# Side-chain recognition between a minibinder and a four-helix bundle protein

The target was a four-helix bundle protein from Bacteroidota.

Target sequence: MEYIELEVWKESRIWVNNLYEITKKFPKDELYRLTSQMRRSAVSIPSNIAEGCGRRTSADTIQFLHVSRGSLYELETQLYLALDQNYVETEKHQILLSQILKCKKLLNGFINYYKIDKL

Starting binder sequence: GEELKKKKKELKAMYRMLPMLLRMAMQMRAQGEEPSPELMALIDQLLDQIEEVFAQVIELAEEEAAAAQ

Here is the predicted structure of the unmutated complex.
Amino acid sequence: MEYIELEVWKESRIWVNNLYEITKKFPKDELYRLTSQMRRSAVSIPSNIAEGCGRRTSADTIQFLHVSRGSLYELETQLYLALDQNYVETEKHQILLSQILKCKKLLNGFINYYKIDKL
Amino acid sequence: GEELKKKKKELKAMYRMLPMLLRMAMQMRAQGEEPSPELMALIDQLLDQIEEVFAQVIELAEEEAAAAQ
Repeated sequence: MEYIELEVWKESRIWVNNLYEITKKFPKDELYRLTSQMRRSAVSIPSNIAEGCGRRTSADTIQFLHVSRGSLYELETQLYLALDQNYVETEKHQILLSQILKCKKLLNGFINYYKIDKL
Repeated sequence: GEELKKKKKELKAMYRMLPMLLRMAMQMRAQGEEPSPELMALIDQLLDQIEEVFAQVIELAEEEAAAAQ
């Protein structure tokens, strides 16, 4: 139980680090556009997981985990936009997508865990 | 129902297993190693199974609520 929460959070932090490294290579004119938007989306993921873990009710926890999941979908879209601009190579993009899919599955499992208590 | 109770029990068993697999992966990373592809595939498969059984629990719960009306 505590390991599910920790693993989801650890995976998302690793993803943030990777995202920051990749976006360092983006053109300077994206700094306040795509780069900042992707970094905001990435940071939001572990931030909202941690916020949810600090809540006392399952309903509150689920709400924050949904925000994290929404940020994952936003980031996935932004990664495709980066690919379209050739800021990310196809092979690297596929690796990043598989990491996002892993985070989504863990987060969905975590959300569903709290929903079982409501059933 | 009995079918709903059975599916909930299956789901709880999967949620007991998932932390064991995640702990194994976490221990390997703490030793500076990446978890094996086999372990990661088991975790992935278990997550897929959890999602499938969870959907079945929701469907059964909705069927029971409708039958009670």

All structures were computed, and the effect of each mutation was inferred from those predictions rather than measured.

## Round 1: L47N

L47N, in the binder's second helix, was predicted to weaken binding. Leu47 had rested against the target's Lys105 and Leu106, whereas the asparagine variant could not be placed reliably on the target. A polar amide probably made a poor partner for the hydrocarbon portions of those side chains.

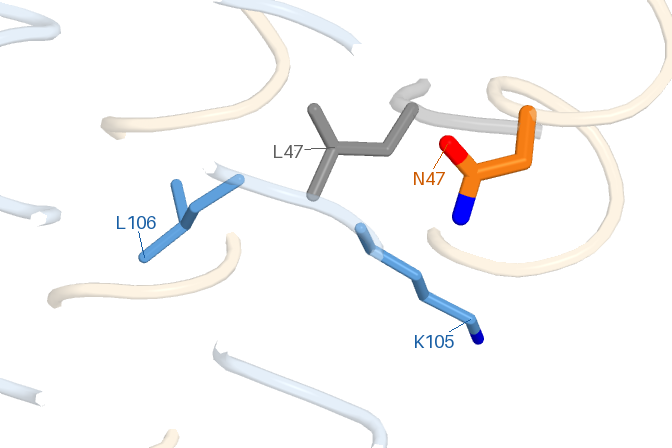
L47N beside target Lys105 and Leu106, with the old side chain in gray, the new one in orange and target residues in blue. Each close-up shows one of several predicted models, with close polar atoms joined by dashes; only those that persist from model to model count as bonds in the text.

## Round 2: L18F

Computed binding went down with L18F, in the binder's first helix. Leu18 had touched the target's Ile4, and the variant's position was uncertain. Phenylalanine is also hydrophobic, so the difficulty may have been its larger, more rigid shape.

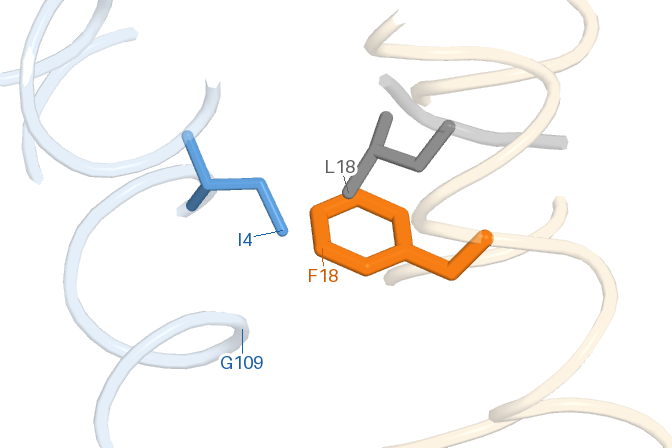
L18F with target Ile4 and Gly109.

## Round 3: L47G

The L47G variant was predicted to bind more weakly. Glycine removed the side chain that had met target Lys105 and Leu106, and no dependable bound arrangement emerged. Glycine also tends to destabilize helices, but the simplest explanation covering both substitutions here was the loss of leucine's nonpolar surface.

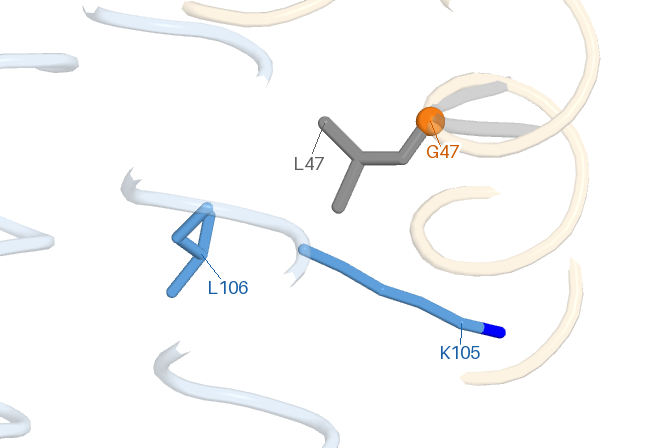
L47G, laid onto the earlier design's pose, with target Lys105 and Leu106.

## Round 4: Y15S/R29Y

Y15S/R29Y, both in the first helix, lowered computed binding. Binder Tyr15 had lain against target Ile4, Gly109, Tyr113 and Ile116, hydrogen-bonding to the backbones of Gly109 and Tyr113. Binder Arg29 had formed a salt bridge with target Glu11. Serine lacks the ring's reach and tyrosine lacks arginine's charge, so either mutation could have contributed. The variant's own contacts were too uncertain to interpret.

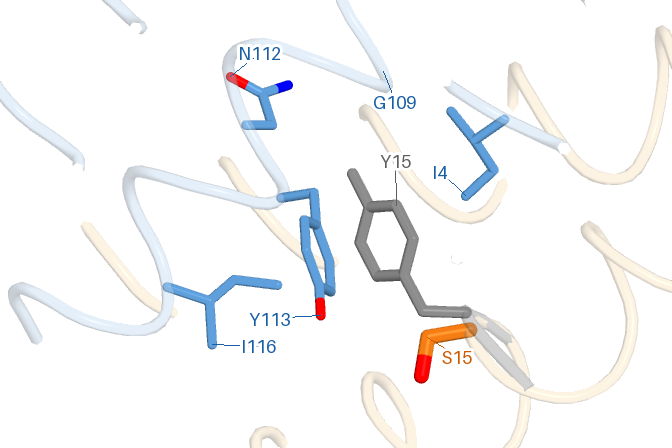
Y15S, laid onto the earlier design's pose, with target Ile4, Gly109, Asn112, Tyr113 and Ile116.

## Round 5: Y15Q/L22Y

Weaker binding was predicted for Y15Q/L22Y. Glutamine replaced the ring of binder Tyr15 with a flexible amide, while tyrosine added bulk where binder Leu22 had met target Glu7 and Leu106. The complex was poorly defined, and the two effects could not be separated. The starting design remained the running best.

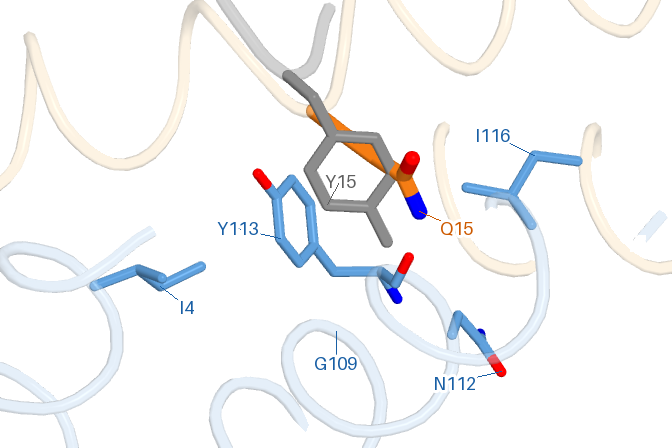
Y15Q among target Ile4, Gly109, Asn112, Tyr113 and Ile116.

## Round 6: M26Q

M26Q, in the first helix, was predicted to strengthen binding greatly. Gln26 kept methionine's contact with target Lys10 and added a hydrogen bond to target Glu11. Nearby, binder Leu22 and Arg23 gained contacts with target Glu11 and Glu7, respectively. In this setting, an amide of similar length seemed to suit the charged patch better than a thioether. The variant became the running best.

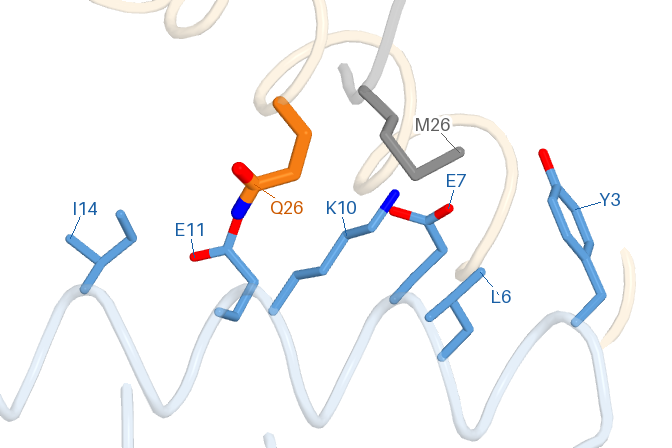
M26Q with target Tyr3, Leu6, Glu7, Lys10, Glu11 and Ile14.

## Round 7: F54V

F54V, in the second helix, left computed binding about the same. Phe54 had contacted target Asn112, Lys115 and Leu119, while valine reached Asn112 and Ile116. Binder Val57 and Ile58 also lost touch with target Leu119. The new hydrophobic contact may have offset these losses, but the mutation was not kept.

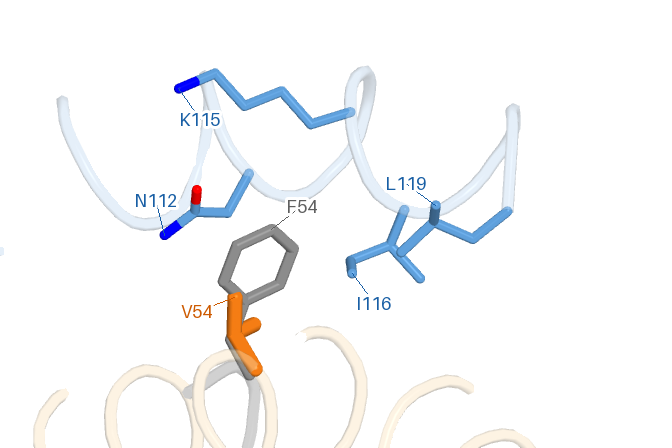
F54V beside target Asn112, Lys115, Ile116 and Leu119.

## Round 8: R29V

With R29V, the design was predicted to bind more weakly. Valine preserved the contact that Arg29 made with target Ile14 but gave up the salt bridge to Glu11. Binder Leu22 also parted from target Glu11. Binder Gln26 gained a contact with target Ile14 and a hydrogen bond to the Glu7 backbone, apparently too little to compensate.

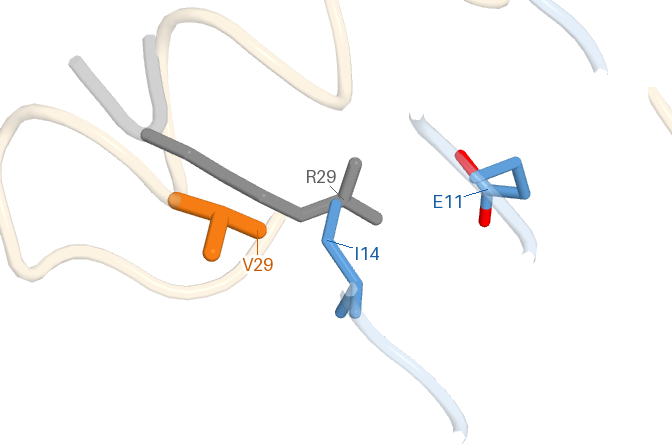
R29V with target Glu11 and Ile14.

## Round 9: R29K

Computed binding fell sharply with R29K. Lysine formed salt bridges with both Glu7 and Glu11 of the target, but lacked arginine's contact with Ile14. Binder Leu22 and Arg23 also lost their respective contacts with target Glu11 and Glu7. Positive charge alone therefore seemed insufficient: arginine had combined ion pairing with packing, whereas valine and lysine each supplied only one. Arg29 was retained.

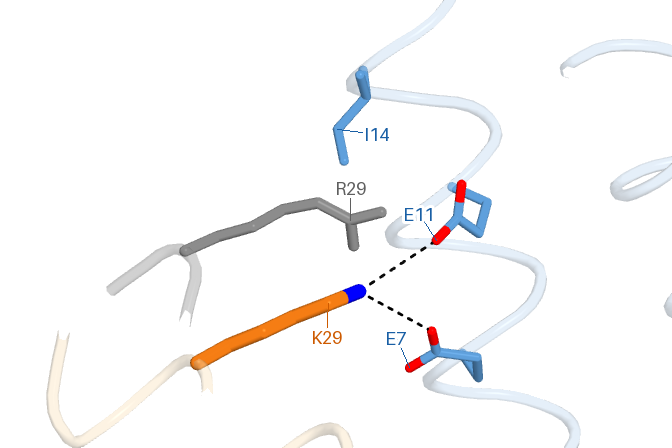
R29K with target Glu7, Glu11 and Ile14.

## Round 10: I58E

The I58E variant, altered in the second helix, was predicted to bind more tightly. Both isoleucine and glutamate lay against the target's terminal Leu119, so the contacts did not explain the gain. I58E joined M26Q in the running best.

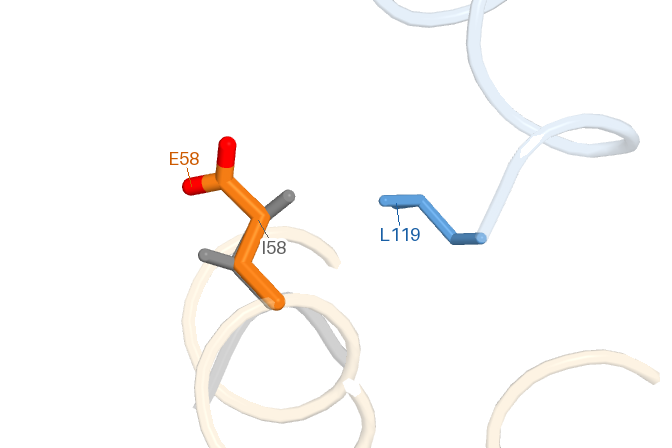
I58E beside target Leu119.

## Round 11: P19E/I50L

Computed binding went up with P19E/I50L. In the first helix, Pro19 had touched target Tyr3 and Ile4. Glu19 instead lay along target Met1, Glu2 and Tyr3 and hydrogen-bonded to the backbones of Glu2, Tyr3 and Ile4. A carboxylate is well suited to the exposed backbone NH groups at the start of a helix, and removing proline may also have steadied the binder's own helix.

Binder Tyr15 exchanged target Ile4 for Met1, while binder Lys8 and Leu22 gained target Ile116 and Tyr3, respectively. Packing was lost between binder Arg23 and target Glu7, and between binder Gln26 and target Lys10. Position 50, in the second helix, made no consistent target contact with either side chain, although an indirect contribution could not be excluded. Both mutations were carried forward.

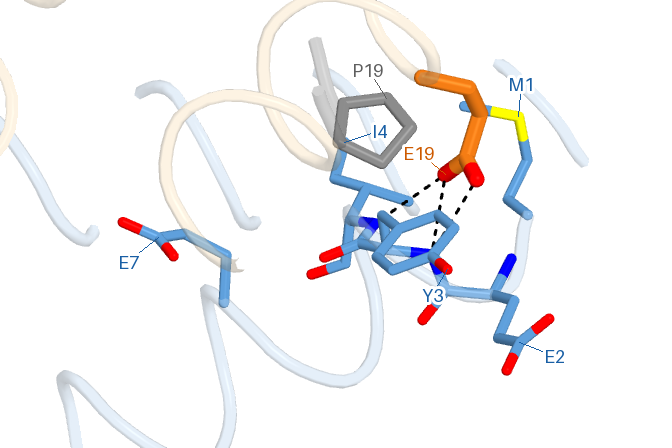
P19E with target Met1, Glu2, Tyr3, Ile4 and Glu7.

## Round 12: Q26M

The reversion Q26M made little difference to predicted binding. Gln26 had by then come to rest against target Tyr3 and Leu6, with a hydrogen bond to Lys10. Methionine kept that packing, lost the bond and added contact with target Glu7. Glutamine's earlier advantage thus appeared to depend on the surrounding interface. The running best kept Gln26.

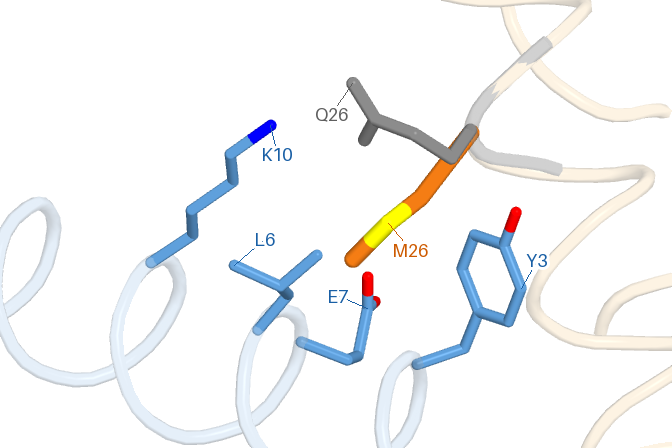
Q26M with target Tyr3, Leu6, Glu7 and Lys10.

## Round 13: Y15L/E19I

Y15L/E19I was predicted to weaken binding substantially. Of tyrosine's target partners, Leu15 retained only Tyr113, and Ile19 touched target Tyr3 and Ile4. Neither nonpolar side chain could reproduce its predecessor's hydrogen bonds to the target backbone, a plausible cause that could not be assigned to one position. Binder Gln26 also lost its bond to target Lys10. Binder Arg29 escaped the like charge of that lysine and paired with target Glu11, without rescuing the variant.

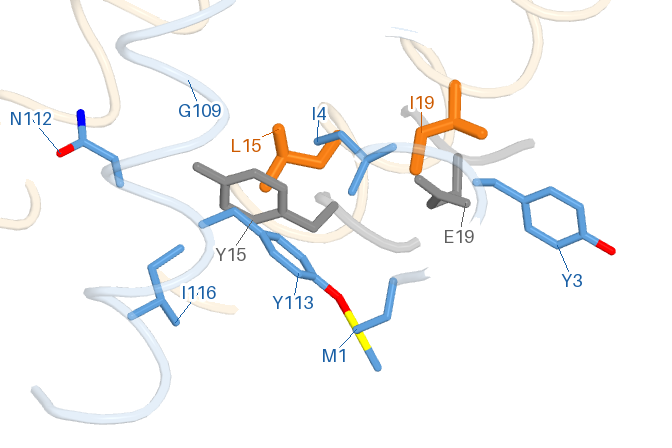
Y15L/E19I with target Met1, Tyr3, Ile4, Gly109, Asn112, Tyr113 and Ile116.

## Round 14: F54V

Applied to the current running best, F54V sent computed binding far down. Phe54 had spanned target Asn112, Lys115, Ile116 and Leu119, but valine reached only Asn112 and Ile116. Binder Lys8 and Lys12 lost target Ile116, and Lys12 lost its salt bridge to target Asp117. Binder Val57 gained target Ile116 and binder Glu58 paired with target Lys115, apparently an inadequate exchange. Unlike in round 7, valine itself gained no new partner, which may help explain why a once neutral mutation became costly.

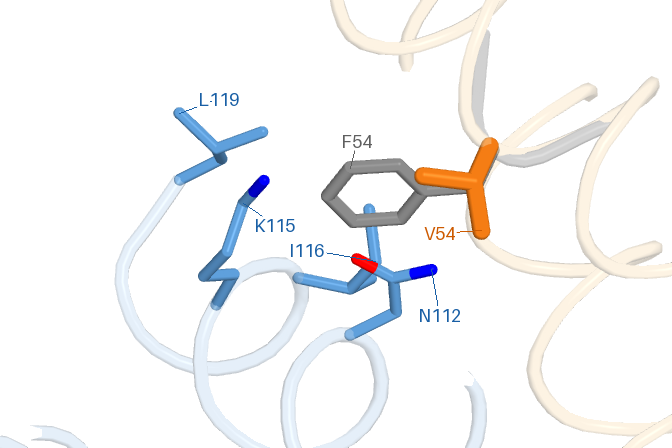
F54V with target Asn112, Lys115, Ile116 and Leu119.

## Round 15: D44T/F54W

The second-helix variant D44T/F54W was predicted to bind much more weakly. Asp44 had formed a salt bridge with target Lys105, which the neutral threonine only grazed. Trp54 kept all of phenylalanine's partners, although binder Glu58 lost contact with target Leu119. The missing ion pair, the larger ring or both could have been responsible.

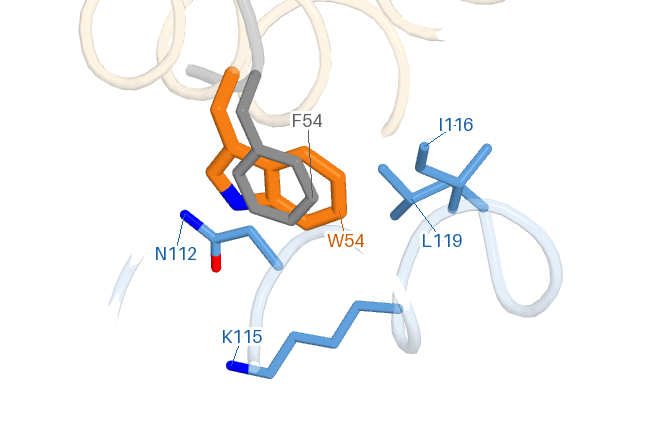
F54W with target Asn112, Lys115, Ile116 and Leu119.

## Round 16: Y15F

Y15F caused a large drop in predicted binding. Phenylalanine still lay against target Met1, Gly109, Tyr113 and Ile116 and added Asn112, but the hydrogen bonds to the Gly109 and Tyr113 backbones disappeared. Binder Glu19 lost its bond to target Ile4, and binder Lys8 and Ala61 lost target Ile116 and Leu119, respectively. Binder Glu51 gained a hydrogen bond to target Asn108. Because only a hydroxyl had been removed, the result suggested that its hydrogen bonds helped seat the wider interface.

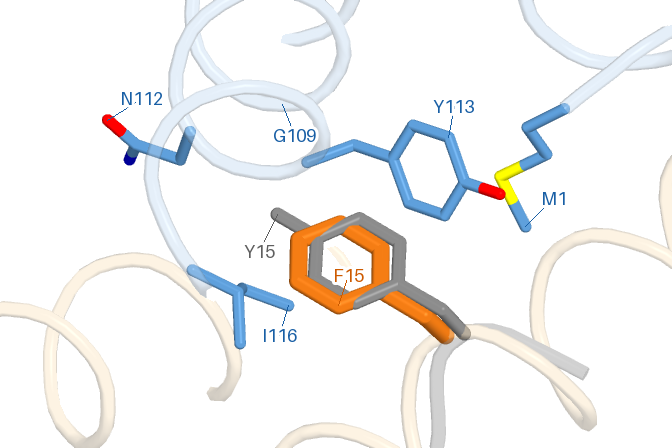
Y15F among target Met1, Gly109, Asn112, Tyr113 and Ile116.

## The resulting design and the target's preferences

The best design overall came from round 11. It carried P19E/M26Q/I50L/I58E and was predicted to bind far more tightly than the starting design.

Final binder sequence: GEELKKKKKELKAMYRMLEMLLRMAQQMRAQGEEPSPELMALIDQLLDQLEEVFAQVEELAEEEAAAAQ

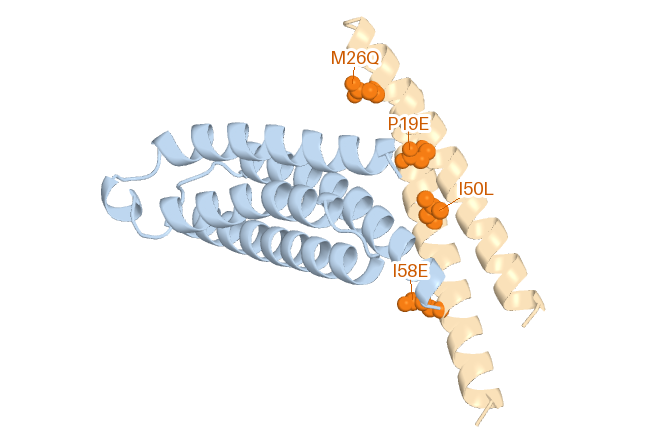
The whole final complex, with the target in pale blue, the binder in pale orange and the side chains that differ from the start as orange spheres.

The predictions favored side chains that hydrogen-bonded to the target backbone: tyrosine at binder position 15, with its hydroxyl intact, and glutamate at 19, although the latter was never tested alone. They also favored closely fitting hydrophobic residues, with leucine at 18, leucine at 47 against target Lys105 and Leu106, and phenylalanine at 54 across the target's C-terminal end.

Among the binder's other polar positions, arginine was preferred at 29 and glutamate at 58, while glutamine at 26 either surpassed or matched methionine. Aspartate at 44 complemented target Lys105, though the evidence came from a double mutant. The predictions argued against removing the Tyr15 hydroxyl, putting a tiny or polar residue at 47, enlarging Leu18 to phenylalanine, shrinking Phe54 in the final interface, or treating lysine as equivalent to Arg29.